# Tuning a nanobody against a DUF7768 protein

The target is a DUF7768 domain-containing protein from Eubacteriales.

Target sequence: MLIYVAHPYNNEEKNKREVEEIIKTLVTNNPEHTFLSPIHTFGFMYDFVENYAQGINMCFNLLSICDRLILCGDWENSKGCKLEKGFAELRGIPTSIYDGGGIIN

Starting nanobody, numbered sequentially rather than by an antibody scheme: QVQLVESGGGLVQAGGSLKVSCAASGRLSDDTKLAWFRQAPGKEREFVSGILIEGILIYADSVKGRFTISRDNTKNTVSLQMDSLKPEDTAVYYCAALRSTSEPRSRRYEFDYWGQGTQVTVSS

Predicted complex (target, then binder):
Amino acid sequence: MLIYVAHPYNNEEKNKREVEEIIKTLVTNNPEHTFLSPIHTFGFMYDFVENYAQGINMCFNLLSICDRLILCGDWENSKGCKLEKGFAELRGIPTSIYDGGGIIN
Amino acid sequence: QVQLVESGGGLVQAGGSLKVSCAASGRLSDDTKLAWFRQAPGKEREFVSGILIEGILIYADSVKGRFTISRDNTKNTVSLQMDSLKPEDTAVYYCAALRSTSEPRSRRYEFDYWGQGTQVTVSS
Repeated sequence: MLIYVAHPYNNEEKNKREVEEIIKTLVTNNPEHTFLSPIHTFGFMYDFVENYAQGINMCFNLLSICDRLILCGDWENSKGCKLEKGFAELRGIPTSIYDGGGIIN
Repeated sequence: QVQLVESGGGLVQAGGSLKVSCAASGRLSDDTKLAWFRQAPGKEREFVSGILIEGILIYADSVKGRFTISRDNTKNTVSLQMDSLKPEDTAVYYCAALRSTSEPRSRRYEFDYWGQGTQVTVSS
């Protein structure tokens, strides 16, 4: 499966590092799946995009081709993560909360 | 309890326009997600357009640039303006509402409320 890994970003290096460790754990325990980080894909664009809708729509386009959404970190207090969750719910993309890298079926 | 009622469906010629509307008969919270779905004969129900929190609008690729979703908070309605209609747009159009929840949907989406649908027919 192709799996979208959502995490709060706020242009902070610590958030990027946390996602890196999460994905290393997920890959170790789920070698048959591919994990995708919007932070690592679009994070360098944070200050470039002209408005928030432009940035989040790029993330929606990416999420739309994924089989699953995983919510990580303090996602409940992140506007971006809540929008990604809402998009997944409307589009029927199964969603779960990161549990320390358990088996994904 | 909330009831959703669609209206504005009908027969229209290809290339034409139509507006469907959805009226809610109960209270919807400000963070309720609203969406339009459609189902053509012999096909599965598919997502068309939705409104997320903060008023963010989303569209299926097949309708992007042709359809416009809007919400009227004073009338408690959501509308879908459909322009440049094609025969492939022929379907029953359903309004749906999803309330905010802290719990993720792990297998498939479940909307809290669904309308009865309104038929849109686009003739070639």

All structures and binding effects here are computational predictions, not experimental measurements.

## Round 1: G50D, L52P and E103M

What happens when the binding loops receive G50D and L52P in CDR2 and E103M in CDR3?

Result: Predicted binding is far weaker, and the starting sequence remains the working design. The binder's Leu52 normally nestles among target Phe60, Leu83, Gly86, Phe87 and Leu90, while Gly50 grazes target Leu90 and Glu103 skims target Lys85 and Glu89. The variant cannot be placed reliably. A charge and a proline beside this hydrophobic patch are plausible culprits, but no change is isolated.

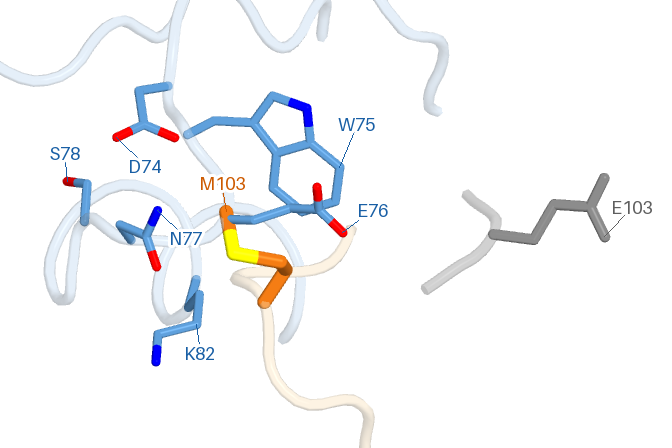
E103M overlaid on the earlier pose near target Trp75, Glu76 and Lys82, with the old side chain gray, the new one orange and target residues blue. Only one of the repeated predictions is pictured each time, with dashes for its possible hydrogen bonds; the description keeps to bonds found in a majority of the models.

## Round 2: I58V and E110N

How does the design respond to I58V in CDR2 with E110N in CDR3?

Result: Predicted binding is stronger, and both changes enter the working design. The shorter Val58 keeps isoleucine's contacts with target Phe87 and Leu90 but lets go of Phe60. Position 110 has no lasting contact either way. Elsewhere, binder Tyr59 gains a backbone hydrogen bond to target Arg91, and binder Arg108 bonds to the backbone of target Gly92. Packing against target Glu89 passes from binder Arg105 to Lys33. The interface may be settling differently, and either change could be responsible.

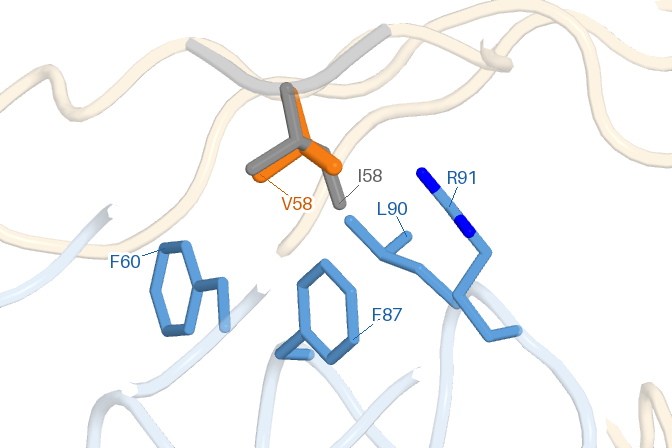
I58V beside target Phe60, Phe87, Leu90 and Arg91.

## Round 3: I56Y and V58P

What do I56Y and V58P do together in CDR2?

Result: The pair is computed to be very unfavorable and is dropped. Binder Ile56 had rested on target Phe60 and Leu83, and Val58 on target Phe87 and Leu90; the variant has no dependable binding arrangement. Tyrosine may crowd the patch, or proline may distort the backbone that presents these side chains.

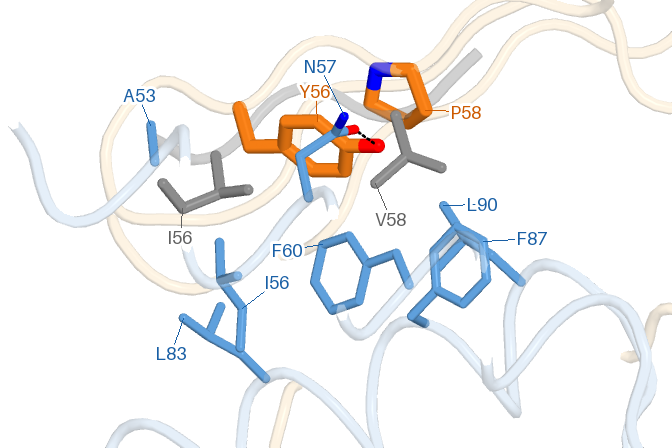
I56Y and V58P near target Phe60, Leu83, Phe87 and Leu90.

## Round 4: K33N

What follows from K33N, which puts a short, neutral side chain in CDR1?

Result: Predicted binding is greatly improved, and Asn33 joins the working design. Lys33 had pressed against target Gly86 and formed a salt bridge with Glu89, but it also sat near the target's positive Lys85. Asn33 only brushes Gly86 and Glu89. In the binder's CDR3, Ser100 and Ser102 replace Thr101 in making backbone hydrogen bonds to Lys85, and Ser100 meets target Lys82. Relief from crowding or repulsion may let that loop settle, outweighing the lost salt bridge.

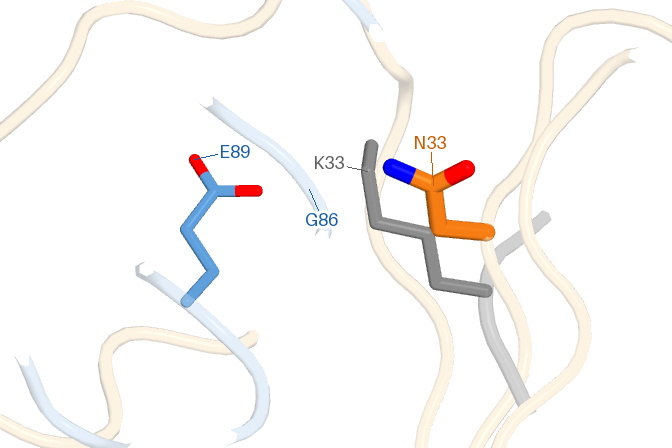
K33N opposite target Gly86 and Glu89.

## Round 5: S100A

Does removing a CDR3 hydroxyl through S100A matter?

Result: Predicted binding is essentially unchanged, so Ser100 stays. Alanine keeps both the contact with target Lys82 and the backbone hydrogen bond to Lys85, suggesting that neither needs the hydroxyl. Binder Arg105 loses its backbone bond to target Thr95 without evident cost.

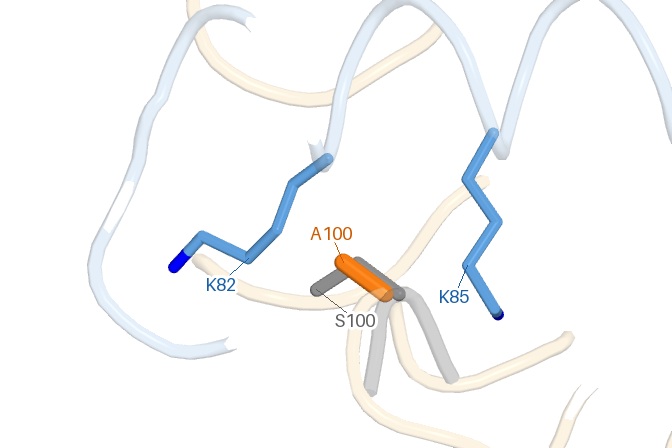
S100A alongside target Lys82 and Lys85.

## Round 6: S100G and P104I

How does CDR3 fare with S100G and P104I?

Result: Predicted binding is sharply reduced, and neither change is kept. Gly100 loses serine's hold on target Lys82 and Lys85. Ile104 retains proline's contacts with target Trp75, Lys85, Thr95, Ser96 and Ile97 but misses Leu71. Hydrogen bonds from binder Ser102 to target Lys85 and binder Arg108 to target Gly92 also vanish. Both changes give the backbone more freedom, so the loop may hold its shape less well.

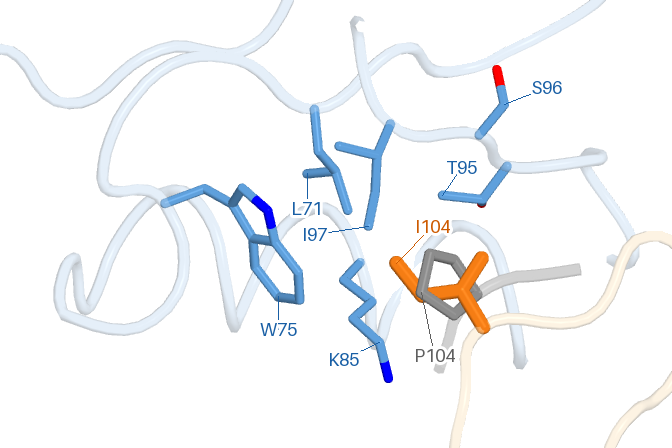
P104I among target Leu71, Trp75, Lys85 and Ile97.

## Round 7: E54D

What is the effect of shortening a CDR2 acid with E54D?

Result: The change is computed to be about neutral, and Glu54 remains. Both acids lie against target Lys79 and form a salt bridge with it, so this pairing appears to tolerate either length.

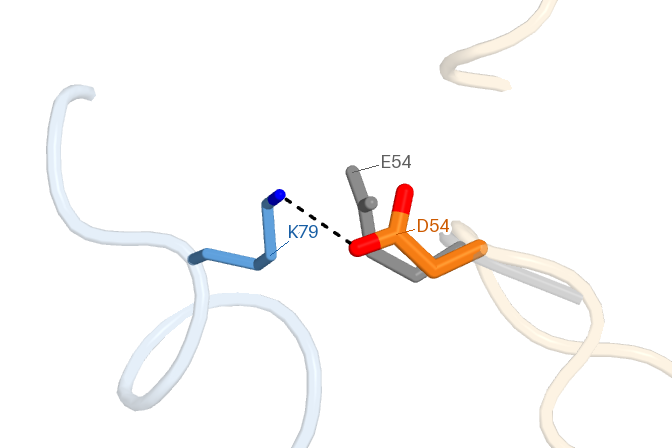
E54D next to target Lys79.

## Round 8: S106P

What if S106P adds a proline to CDR3?

Result: Predicted binding holds about level, and the change is not adopted. Ser106 makes only glancing contact with target Pro94 and Thr95. Proline gives that up, and the neighboring binder Arg105 loses its backbone bond to Thr95, which again looks dispensable.

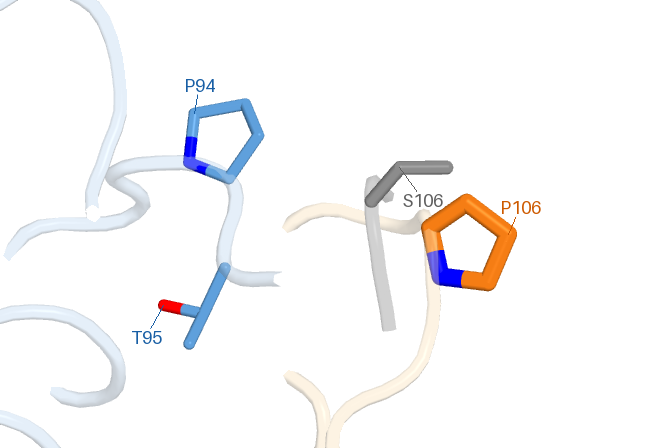
S106P near target Pro94 and Thr95.

## Round 9: S102D

How does a negative charge from S102D affect CDR3?

Result: There is little difference in predicted binding, so Ser102 is retained. Aspartate preserves the backbone hydrogen bond to target Lys85 but loses serine's additional hydrogen bond to it. No salt bridge appears, despite the opposite charges.

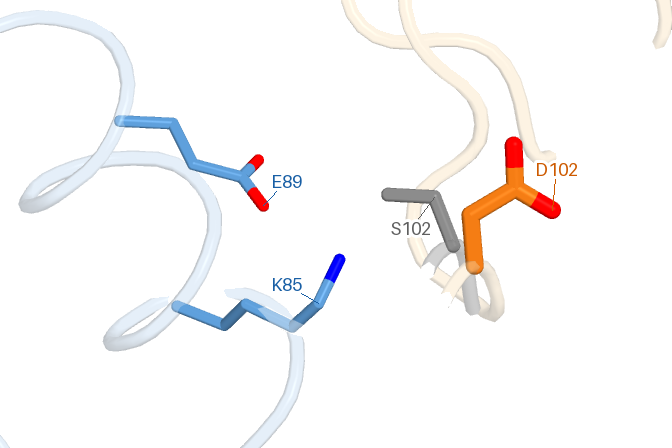
S102D with target Lys85 and Glu89.

## Round 10: S106I

What does the hydrophobic change S106I do in CDR3?

Result: Predicted binding is much the same, and serine stays. Isoleucine turns a faint touch on target Pro94 into fuller contact. That this brings no clear benefit suggests a peripheral position.

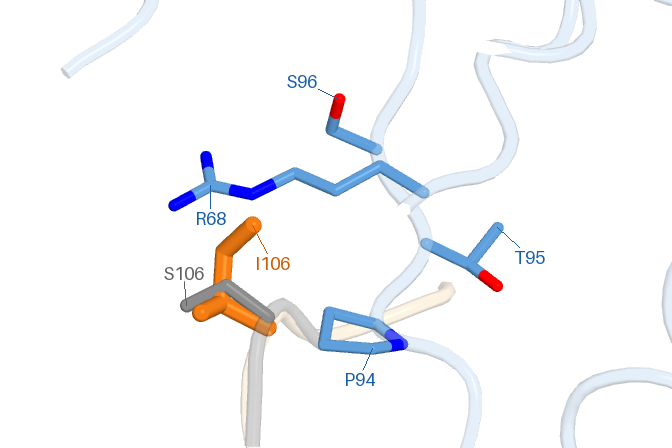
S106I by target Pro94, Thr95 and Ser96.

## Round 11: N33T

What happens when N33T places a branched side chain in CDR1?

Result: Predicted binding is weaker, so the working design keeps Asn33. Threonine leans on target Leu90, whereas asparagine lightly meets Gly86 and Glu89. Binder Asp31 gains a salt bridge with target Lys82, but binder Tyr59 loses its backbone bond to target Arg91. Firmer contact at position 33 may nudge the rest of the interface out of place.

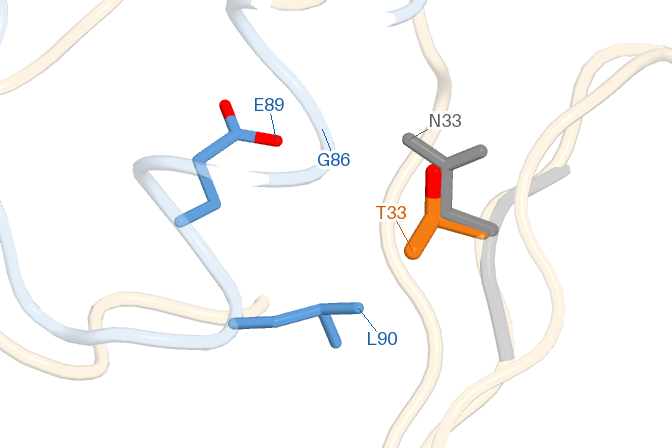
N33T facing target Gly86, Glu89 and Leu90.

## Round 12: G50T, L52F and R108G

What comes of combining G50T and L52F in CDR2 with R108G in CDR3?

Result: The trio is computed to be highly unfavorable and is discarded. No trustworthy placement emerges, so the new contacts are unknown. Gly50 had sat just off target Leu90, with binder Leu52 already filling the hydrophobic patch, and enlarging both may overcrowd it. R108G also removes the side chain that bonded to target Gly92.

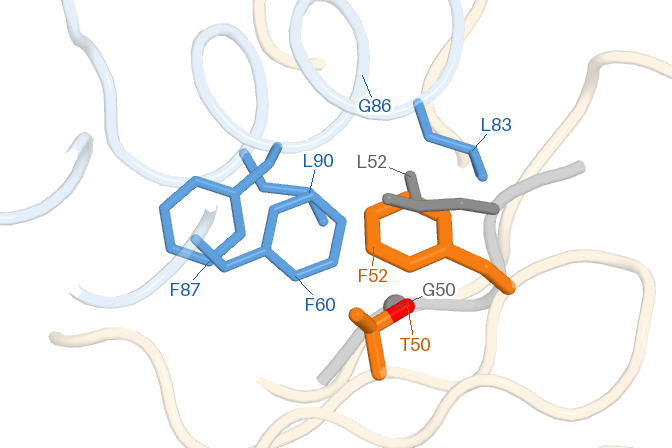
L52F and G50T near target Phe60, Leu83, Gly86, Phe87 and Leu90.

## Round 13: N33Y, S102D and S106L

How do N33Y in CDR1 and S102D and S106L in CDR3 act together?

Result: Predicted binding is much weaker, and the working design stands. Tyr33 spreads over target Gly86, Glu89 and Leu90 and hydrogen-bonds to Glu89, while Leu106 reaches target Ser96. However, position 102 loses its hydrogen bonds to target Lys85, binder Ser100 leaves target Lys82, and binder Ile56 leaves target Ala53. Since S102D alone and other changes at 106 are about neutral, tyrosine's bulk is the likeliest cause, though it is not tested alone.

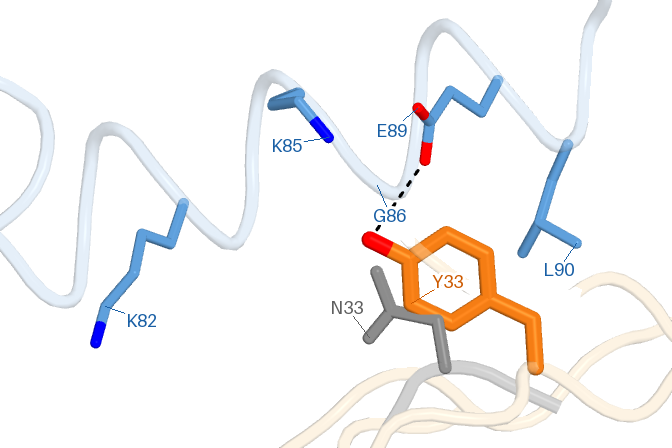
N33Y beside target Lys85, Gly86, Glu89 and Leu90.

## Round 14: L57T, L98R and R99S

What about L57T in CDR2 with L98R and R99S in CDR3?

Result: Predicted binding is improved, and all three pass into the working design. Arg98 keeps leucine's contact with target Glu89 and adds a salt bridge, although it also approaches the positive Lys85. Position 57 still has no steady contact, and position 99 still only skims target Lys85. Binder Leu52 loses contact with target Phe87, Ser102 keeps only its backbone bond to Lys85, and Arg108 loses its bond to target Gly92. The new charge pair is a reasonable explanation, but the gain belongs to the set.

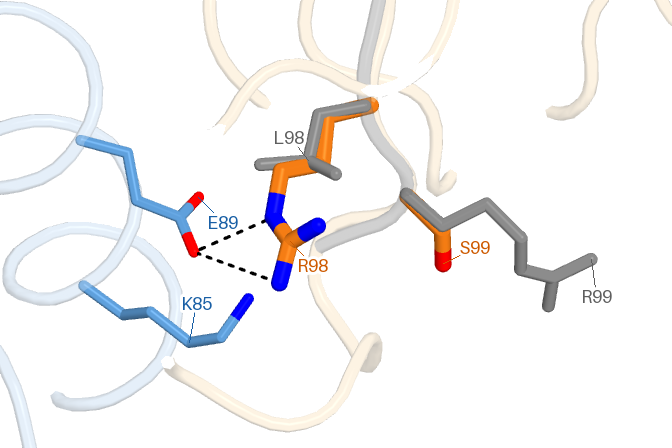
L98R and R99S opposite target Lys85 and Glu89.

## Round 15: D31E, L52I and S106Q

What do D31E, L52I and S106Q do, one in each binding loop?

Result: Predicted binding is reduced, and the changes are left behind. Glu31 turns a marginal contact with target Lys82 into a salt bridge, Ile52 meets the same target residues as leucine, and Gln106 reaches target Ser96. Yet binder Ile56 parts from the target's own Ile56, binder Val58 loses a contact it had regained with target Phe60, and binder Lys64 nears the like-charged target Arg91. Looser hydrophobic packing and repulsion may outweigh the salt bridge.

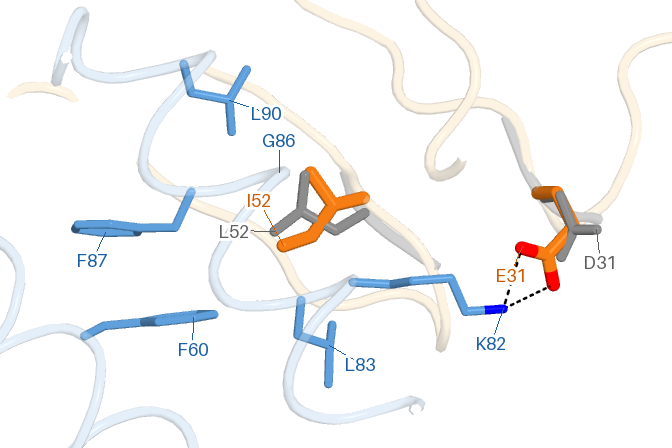
L52I and D31E with target Phe60, Lys82, Leu83 and Leu90.

## Round 16: S100F and F111Y

How does CDR3 respond to S100F and F111Y?

Result: The pair is computed to be strongly unfavorable and is set aside. Phe100 keeps serine's contact with target Lys82 and backbone bond to Lys85, and Tyr111 sits against target Glu89 and Leu90 as phenylalanine does. The contacts do not explain the drop.

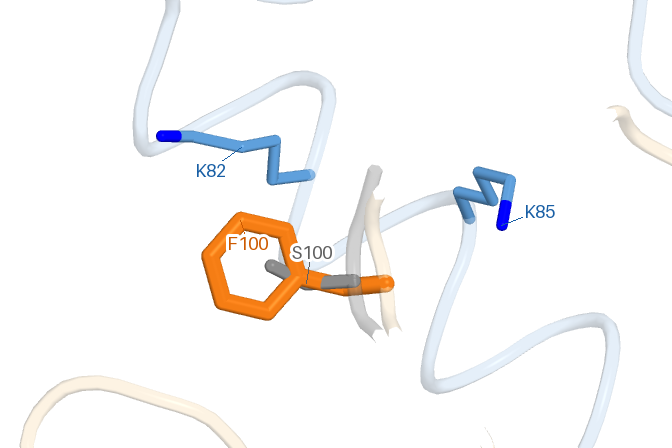
S100F next to target Lys82 and Lys85.

## Round 17: I56V and R108H

Do I56V in CDR2 and R108H in CDR3 shift the balance?

Result: Predicted binding is roughly unchanged, and neither is carried forward. Val56 holds target Phe60 and Leu83 but no longer reaches target Ala53 and Ile56. His108 hydrogen-bonds to the backbone of target Gly92, which arginine now only grazes. The effects may cancel, or both may be small.

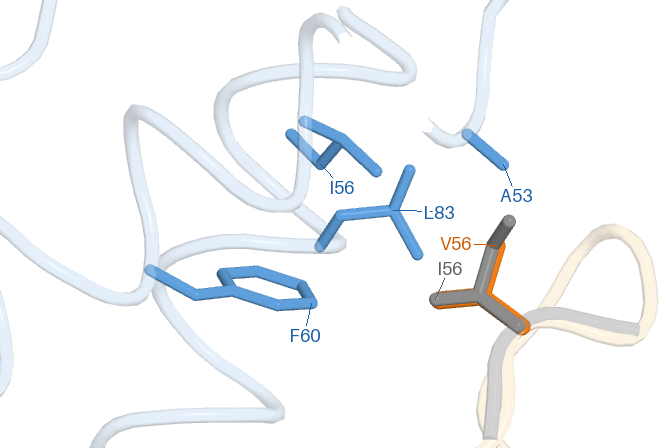
I56V among target Ala53, Ile56, Phe60 and Leu83.

## Round 18: Y109L

What does removing a CDR3 aromatic ring through Y109L do?

Result: Predicted binding stays about the same, and Tyr109 remains. Neither side chain makes lasting contact with the target, which fits the outcome.

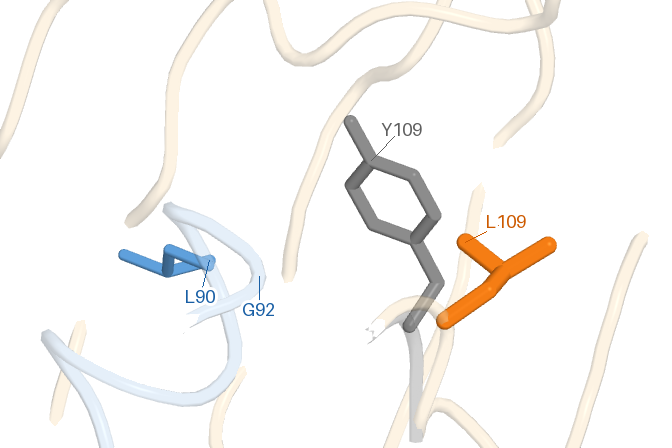
Y109L shown with target Leu90 and Gly92.

## The final design

The best design is the one from round 14, carrying K33N, L57T, I58V, L98R, R99S and E110N. Its predicted binding is far stronger than that of the starting nanobody, and its interface is modelled with confidence.

Final sequence: QVQLVESGGGLVQAGGSLKVSCAASGRLSDDTNLAWFRQAPGKEREFVSGILIEGITVYADSVKGRFTISRDNTKNTVSLQMDSLKPEDTAVYYCAARSSTSEPRSRRYNFDYWGQGTQVTVSS

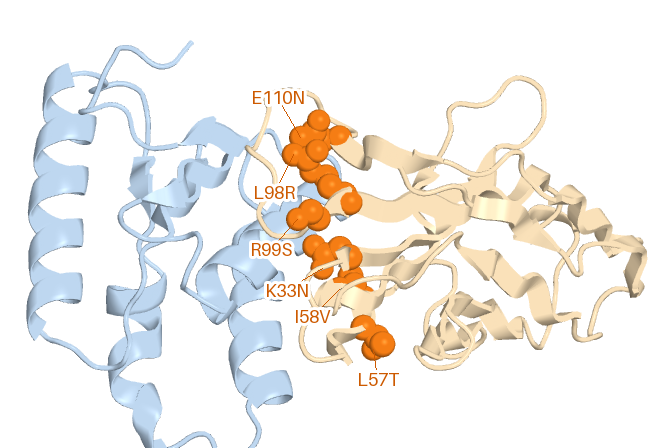
The final complex, with the target pale blue, the binder pale orange and side chains that differ from the start as orange spheres.

## What this target wants from a binder

The predictions favor medium-sized aliphatic side chains on the target's helical patch of Phe60, Leu83, Phe87 and Leu90. Binder Leu52, Ile53, Ile56 and Val58 supply them, while Phe47 and Phe111 add aromatic contact with target Leu90.

Around that patch, they favor an acid at binder position 54 for target Lys79 and an unobtrusive asparagine at 33. Binder Arg98 pairs with target Glu89, although its benefit is seen only alongside other changes. In CDR3, small residues at 100 and 102 make backbone hydrogen bonds to target Lys85, and Pro104 sits against target Leu71, Trp75 and Ile97. Binder positions 106 and 109 tolerate the single changes tried.

The predictions argue against lysine or threonine at binder position 33. Combined changes also cast doubt on tyrosine there, on prolines or extra bulk in CDR2, on loosening CDR3, and on pairing S100F with F111Y. An added salt bridge or contact is not enough by itself to improve predicted binding, so each should be weighed against what the rest of the interface gives up.